Edits to a helical minibinder against a GNAT acetyltransferase

A phenylalanine with a glutamate beside it marks one end of the binding site on this target, a GNAT domain-containing acetyltransferase from Sphingobacterium psychroaquaticum. The structures, and every gain, loss or tie described here, are computed estimates rather than measurements.

Target sequence: MQRKELQIEQVAAPVTWHLRLEVMYPGGSLRDVQLPDDFEGVHFGAYLENTLVGVISLFPDGKVAQFRKFAVKEYYQGQGIGRALLATVLTFCQTNGIEQLWCHARTTAEGFYEQIGMRRVGDLFYRGTLTYYRMEIDV

Starting binder sequence: MAKSAEELLKEDYSELIEAIDEVSGDLDPGFVEDKKSELEEYFEAVLSKKDEESIKKLAEVIDALHVESDLQQRKIDSLLYNADRVVRGE

The predicted pose of the binder on its target:
Amino acid sequence: MQRKELQIEQVAAPVTWHLRLEVMYPGGSLRDVQLPDDFEGVHFGAYLENTLVGVISLFPDGKVAQFRKFAVKEYYQGQGIGRALLATVLTFCQTNGIEQLWCHARTTAEGFYEQIGMRRVGDLFYRGTLTYYRMEIDV
Amino acid sequence: MAKSAEELLKEDYSELIEAIDEVSGDLDPGFVEDKKSELEEYFEAVLSKKDEESIKKLAEVIDALHVESDLQQRKIDSLLYNADRVVRGE
Repeated sequence: MQRKELQIEQVAAPVTWHLRLEVMYPGGSLRDVQLPDDFEGVHFGAYLENTLVGVISLFPDGKVAQFRKFAVKEYYQGQGIGRALLATVLTFCQTNGIEQLWCHARTTAEGFYEQIGMRRVGDLFYRGTLTYYRMEIDV
Repeated sequence: MAKSAEELLKEDYSELIEAIDEVSGDLDPGFVEDKKSELEEYFEAVLSKKDEESIKKLAEVIDALHVESDLQQRKIDSLLYNADRVVRGE
């Protein structure tokens, strides 16, 4: 398979839902992946040609923003798509006066976020059986 | 010269219907017809009610039809984008 140039675009919230479902909630429903503030958020999609391969959703609140539902299709993982999406979010934050970006990261993903420059804040916590850290970066 | 979000949404909808007719040959005709009727209902609701619930229902019908492919992804994404713009009054 030949790789094409990655294109990252701001997209409407509904565009992200199927990829969230496929990657994060296989066997769930489209309603399970929707967030209460989706229509107020800022969403980005990563495309290879006409295929949506990754998404990330940003929820600003003043000078601080949270990103959520950060997903890359399994076949395309390990190719820098996640880094490119997060870089786009950081640039958006800088351009729009956001001073801190944060997320709740799966503990198994901490290393990826540390390589991006994010830092762990506080102790791990649970959502169901899964463990998370709050991770932050000054923008 | 520039088309409105509503005009673009109507164009996207027409293209989606054509795409469904082209790719639905392996699906049960009754299922396809029922989902196309739901699609039309929710599409019209986006235009008339201009609310987020109508977009959610539209997205759910599109997902149920499994029309997502490399060729259709951009069309579906355009439709959902323009539906959102219509609801927001853009």

That phenylalanine is target F39. The site continues along a target helix bearing P14, V15, W17 and H18 to strands bearing E9, Y47 and L52. The 90-residue binder meets it with its third and fourth helices. Edits always refer to the binder, and each design is made from and compared with the baseline, the best design so far.

The first design carries E53→V, Q73→A and Y81→F. In the third helix, E53 forms a salt bridge with target R31; in the fourth, Q73 rests on target L52 and Y81 on target A12. The set is predicted to underperform the baseline by a wide margin. No reliable bound arrangement emerges, so the loss cannot be traced to any one edit.

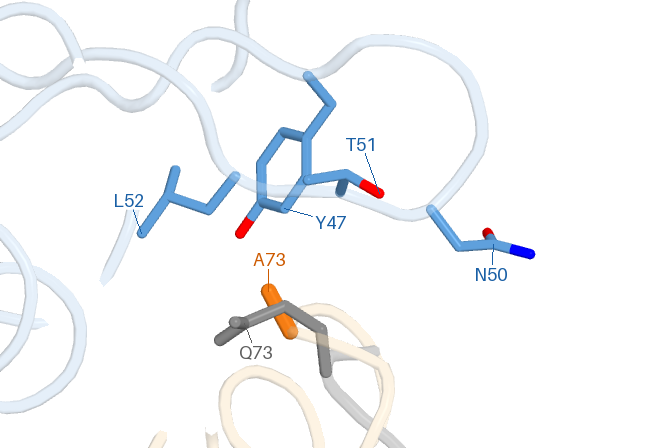
Q73→A near target Y47, N50, T51 and L52, with the old side chain gray, the new one orange and target residues blue. These views use one predicted model apiece and draw its polar contacts as dashes; the text follows the consensus of the predictions, so the two can differ.

The second design combines E52→S, R74→F and D77→F. E52 lies against target F39. R74 pairs with target E9, leans on Y47 and N50, and hydrogen-bonds to the E49 backbone, while D77 touches target V15 and hydrogen-bonds to Y47. The calculations indicate that these edits strongly disfavor complex formation. The binder again has no dependable placement, perhaps because phenylalanines cannot replace the polar bonds of R74 and D77.

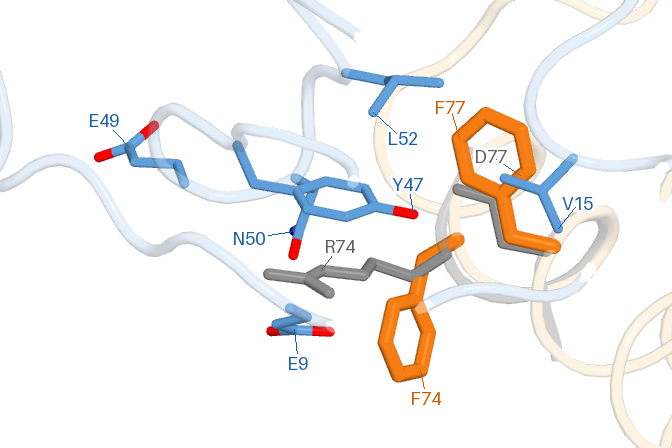
R74→F and D77→F near target E9, V15, Y47 and N50.

The third design applies E53→D, R74→N and D77→T to the residues that bond with target R31, E9 and Y47, respectively. The expectation is that binding weakens greatly. The complex cannot be modelled with confidence, which suggests that polarity alone is insufficient at these positions and that reach or charge also matters.

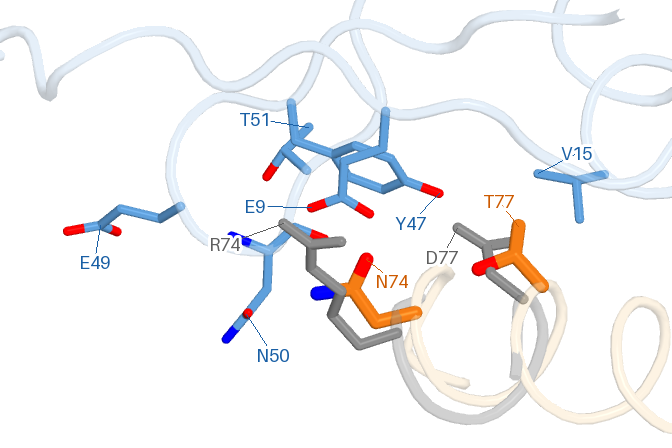
R74→N and D77→T near target E9, V15, Y47 and N50.

The fourth design has one edit, D84→V, where the fourth helix touches target A12. Introduced into this binder, it is a large predicted improvement for binding. V84 keeps the A12 contact and adds target P14 and F39. These three form a nonpolar patch, which probably suits a small hydrophobic side chain better than a carboxylate that must shed water to sit there. This design becomes the baseline.

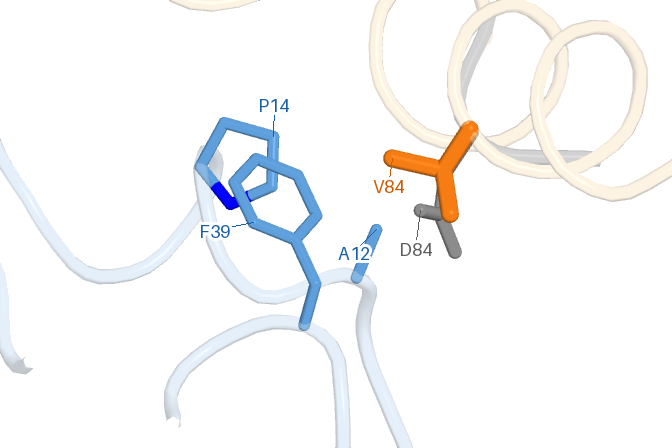
D84→V beside target A12, P14 and F39.

The fifth design carries E40→R, E52→R and Y81→T. Binder E40, in the second helix, has no lasting target contact. E52 rests on target F39, close to the like charge of target E40, and Y81 rests on target A12. The variant is predicted to bind more avidly than the baseline. R52 keeps the F39 contact and forms a salt bridge with target E40, while R40 stays clear and T81 only grazes target A12 and V15. Turning repulsion into attraction is the likeliest reason, although the edits are not tested separately. All three are carried forward.

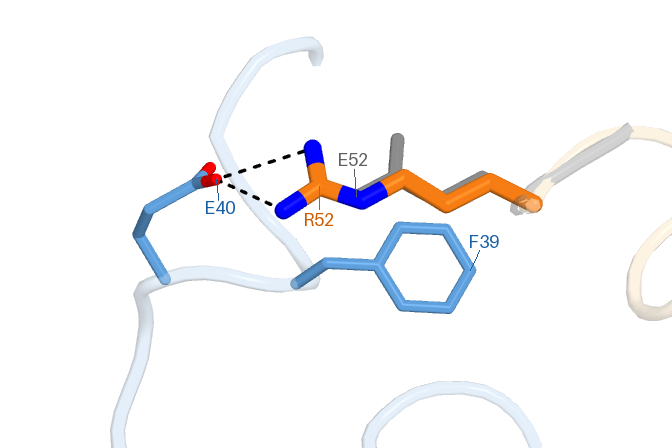
E52→R beside target F39 and E40.

The sixth design makes H66→F, at a third-helix position without a persistent target contact. Following this edit, the binder is predicted to bind about as strongly as before. F66 settles against target H18, but this ring contact apparently adds little by itself, and the edit is not kept.

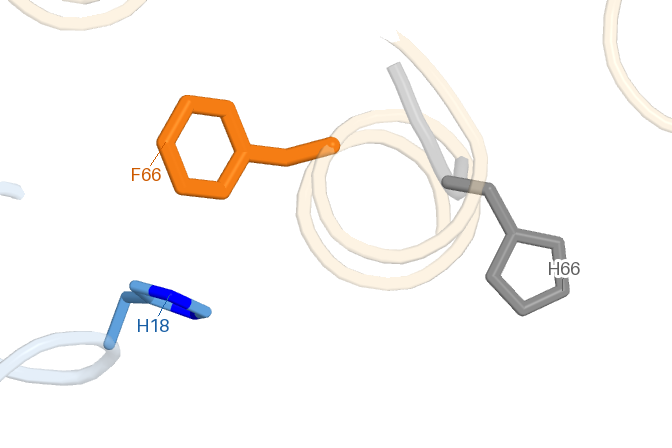
H66→F beside target H18.

The seventh design combines A59→G, E68→R and D77→Q. A59 sits on target W17, and D77 engages target V15 and Y47. E68, which touched target H18 in the starting design, has no stable contact in this baseline. In the prediction, the set falls far below the baseline. G59 loses W17 and merely brushes target L30, R68 finds no partner, and Q77 keeps V15 and Y47 while adding a hydrogen bond to target E9. Glycine may be costly, since it removes the methyl group against the tryptophan and tends to destabilize helices.

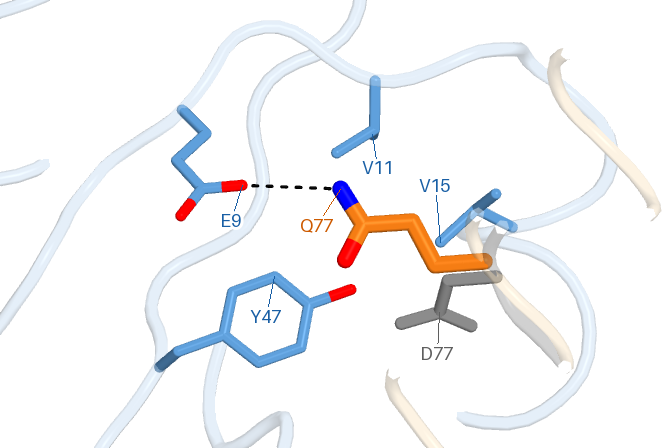
D77→Q near target E9, V11, V15 and Y47.

The eighth design carries R52→K, E68→L and D77→R. R52 engages target F39 and E40, E68 is free, and D77 meets target V15 and Y47. The calculations indicate that the edits disfavor complex formation. K52 preserves both contacts and L68 makes none. R77 forms a salt bridge with target E9 and still touches V15 and Y47, but loses the hydrogen bond to Y47; binder Q73 gains one to the target L52 backbone. The new bonds may not repay the loss of an aspartate that could also steady neighboring R74.

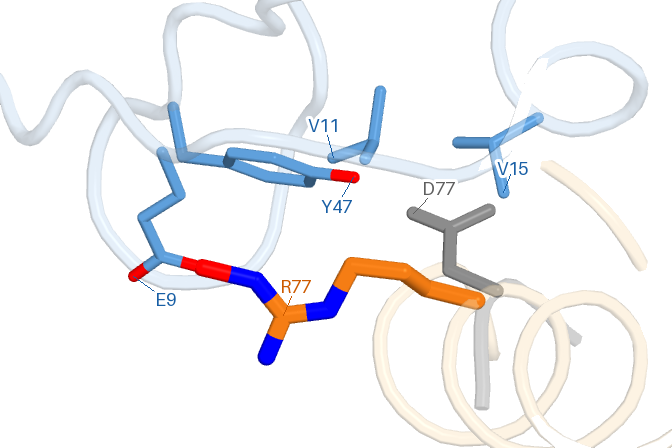
D77→R near target E9, V11, V15 and Y47.

The ninth design combines I55→V, Q73→Y and R88→V. I55 spans target P14 and F39, Q73 touches target L52, and R88 hydrogen-bonds to the F39 backbone. Binding is expected to weaken sharply. V55 reaches only F39 and V88 loses touch with the target, while Y73 stays on L52 and binder T81 settles on target A12. Shortening two side chains around F39 plausibly loosens this end of the interface.

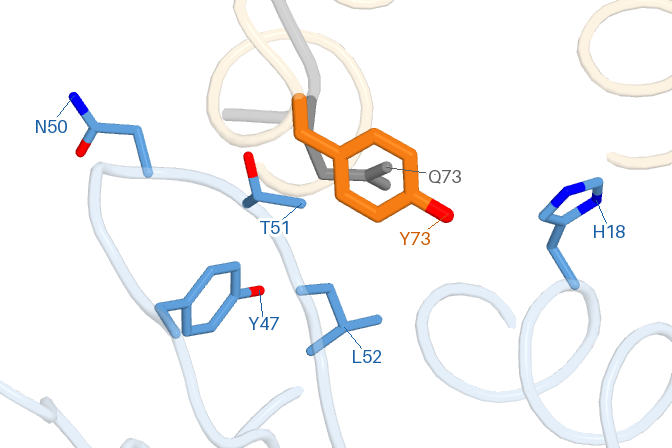
Q73→Y near target Y47, N50, T51 and L52.

The tenth design carries K56→I, E68→N and L80→M. K56 lies along target W17 and Q34, E68 has no partner, and L80 covers target P14 and V15. Together the edits are a predicted setback for binding. I56 keeps its neighbors and adds target R31, and N68 hydrogen-bonds to target H18. However, M80 loses V15, and binder K57 now lies near the like charge of R31. Poorer nonpolar packing and this repulsion may outweigh the additions.

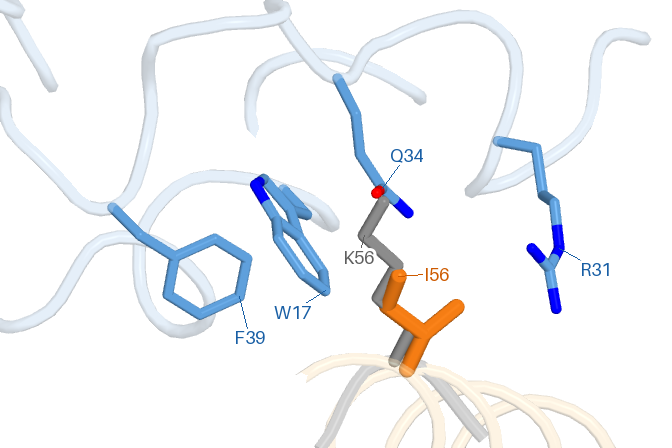
K56→I near target W17, R31, Q34 and F39.

The eleventh design combines E60→Q, D77→N and V84→E. E60 touches target L30, D77 meets target V15 and Y47, and V84 now sits on target A12 and P14. The variant is predicted to bind far less avidly than the baseline. Q60 only skims target L30 and R31, N77 loses the Y47 hydrogen bond, and E84 touches A12 and F39 but not P14. Binder Q73 gains a bond to the target L52 backbone. Returning a carboxylate to the nonpolar patch is a likely cause, consistent with the fourth design, though the other edits may contribute.

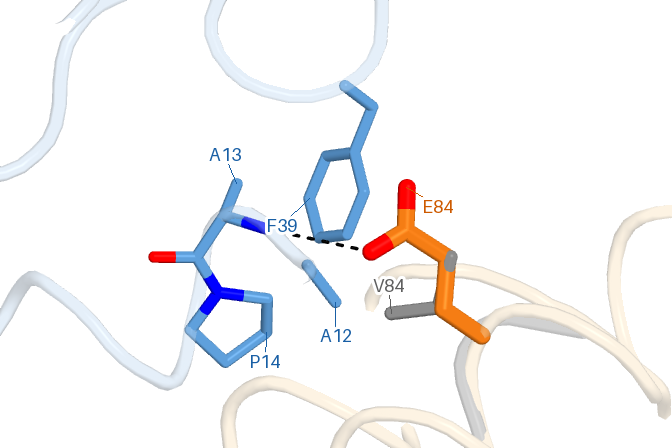
V84→E beside target A12, A13, P14 and F39.

The twelfth design makes only E68→K, reversing the charge of a residue with no regular target partner. Following the edit, computed binding is essentially unchanged. K68 also makes no lasting contact, which probably explains why its charge matters so little. The baseline stays the same.

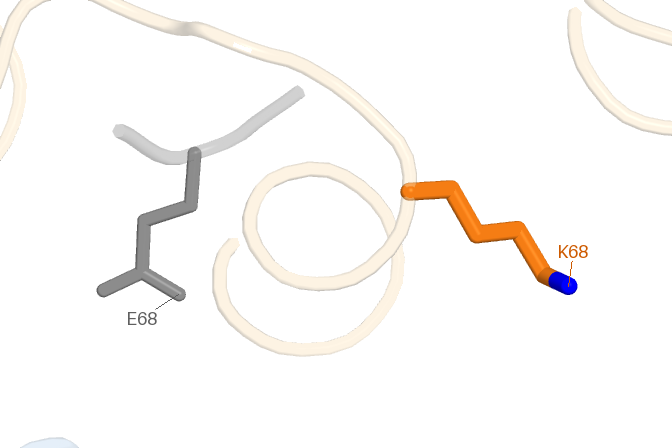
E68→K, with no target residue close enough to be drawn.

The thirteenth design carries Q73→N, D77→R and R88→Y. The old residues touch target L52, target V15 and Y47, and the target F39 backbone, respectively. The set is predicted to underperform the baseline heavily. N73 leaves L52 and barely reaches target N50 and T51, and Y88 rests on F39 without the hydrogen bond. R77 pairs with target E9, while binder R74 loses its E9 salt bridge, its Y47 contact and its hydrogen bond to N50. The two arginines appear to compete for one glutamate here.

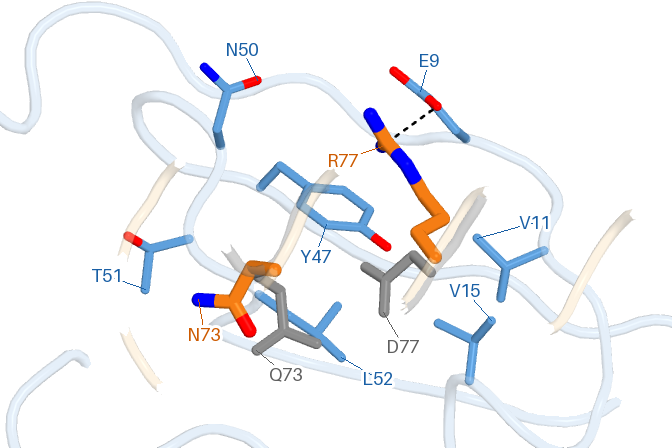
Q73→N and D77→R near target E9, V15, Y47, N50 and L52.

The fourteenth design combines D63→N, E68→V and R74→Y. D63 hydrogen-bonds to target H18 and touches L30, E68 is unengaged, and R74 holds target E9, Y47 and N50. The calculations indicate that the edits are roughly neutral toward complex formation. Yet N63 keeps only L30, and neither V68 nor Y74 has a stable contact. The contacts do not explain why these losses are tolerated, and the edits are not kept.

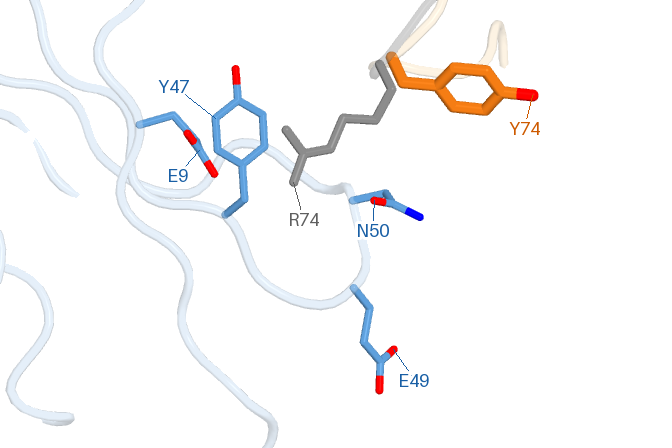
R74→Y near target E9, Y47, E49 and N50.

The fifteenth design makes R74→N alone, replacing the same link to target E9, Y47 and N50. Binding is expected to weaken greatly. N74 touches only N50, having neither the length nor the charge to pair with E9. That loss is a tempting explanation but an incomplete one, because the tyrosine design gives up the same bridge with no clear predicted penalty.

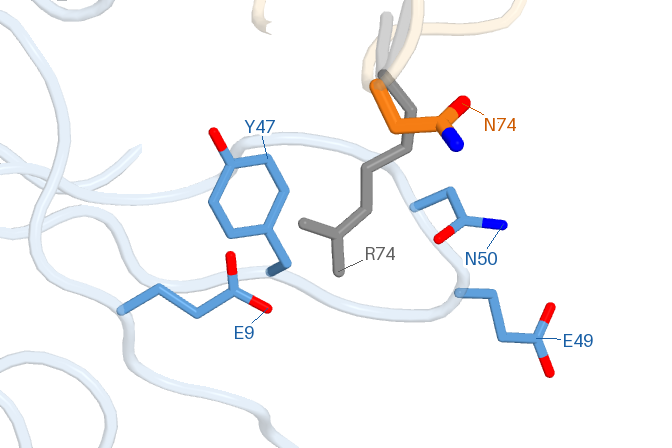
R74→N near target E9, Y47, E49 and N50.

The sixteenth design carries D26→K in the first helix, with I62→V and H66→F in the third. None of the old residues contacts the target consistently. Introduced together, the edits are a predicted improvement for binding. F66 rests on target H18, while K26 and V62 remain out of contact. Since H66→F alone is neutral, the gain seems to need one or both of the others, perhaps acting through the binder's own packing or charge. All three are kept.

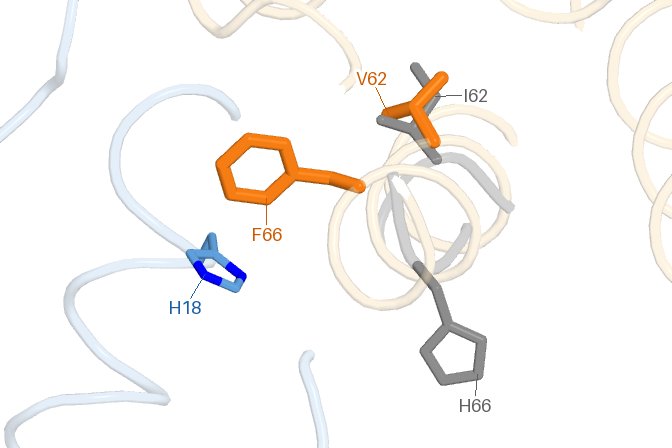
I62→V and H66→F near target H18.

This last design is the best overall, with a confidently modelled interface and much better predicted binding than the start. It carries D26→K, E40→R, E52→R, I62→V, H66→F, Y81→T and D84→V.

Final binder sequence: MAKSAEELLKEDYSELIEAIDEVSGKLDPGFVEDKKSELREYFEAVLSKKDRESIKKLAEVVDALFVESDLQQRKIDSLLTNAVRVVRGE

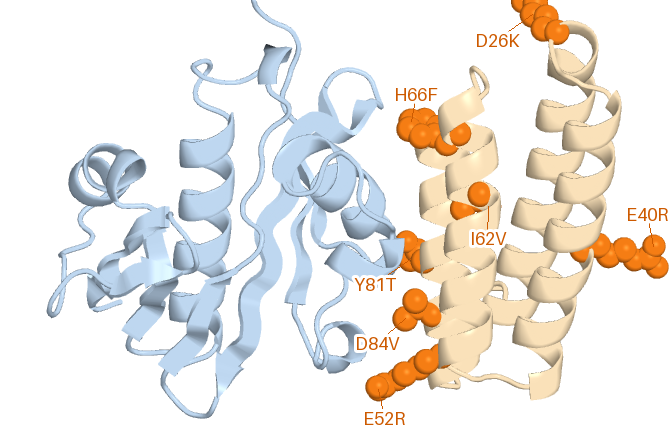
The final complex, with the target pale blue, the binder pale orange and side chains that differ from the start as orange spheres.

The predictions most clearly favor a small hydrophobic residue at binder position 84, against the target's A12, P14 and F39 patch. With support only from combined edits, they also favor arginine at 52 opposite target E40, I55 and L80 over the nonpolar surface, A59 and K56 against target W17, and R88 bonding to the F39 backbone. At the strands, they favor keeping R74 toward target E9 and D77 toward Y47: asparagine at 74 is costly, tyrosine is tolerated in one combination, and every design replacing D77 fares worse, though that edit is never made alone. Phenylalanine at 66 is acceptable against target H18, and position 68 tolerates a charge reversal. The predictions argue against a carboxylate at 84, like charges facing target E40 or R31, glycine at 59, shortened side chains around target F39, and a second arginine crowding target E9.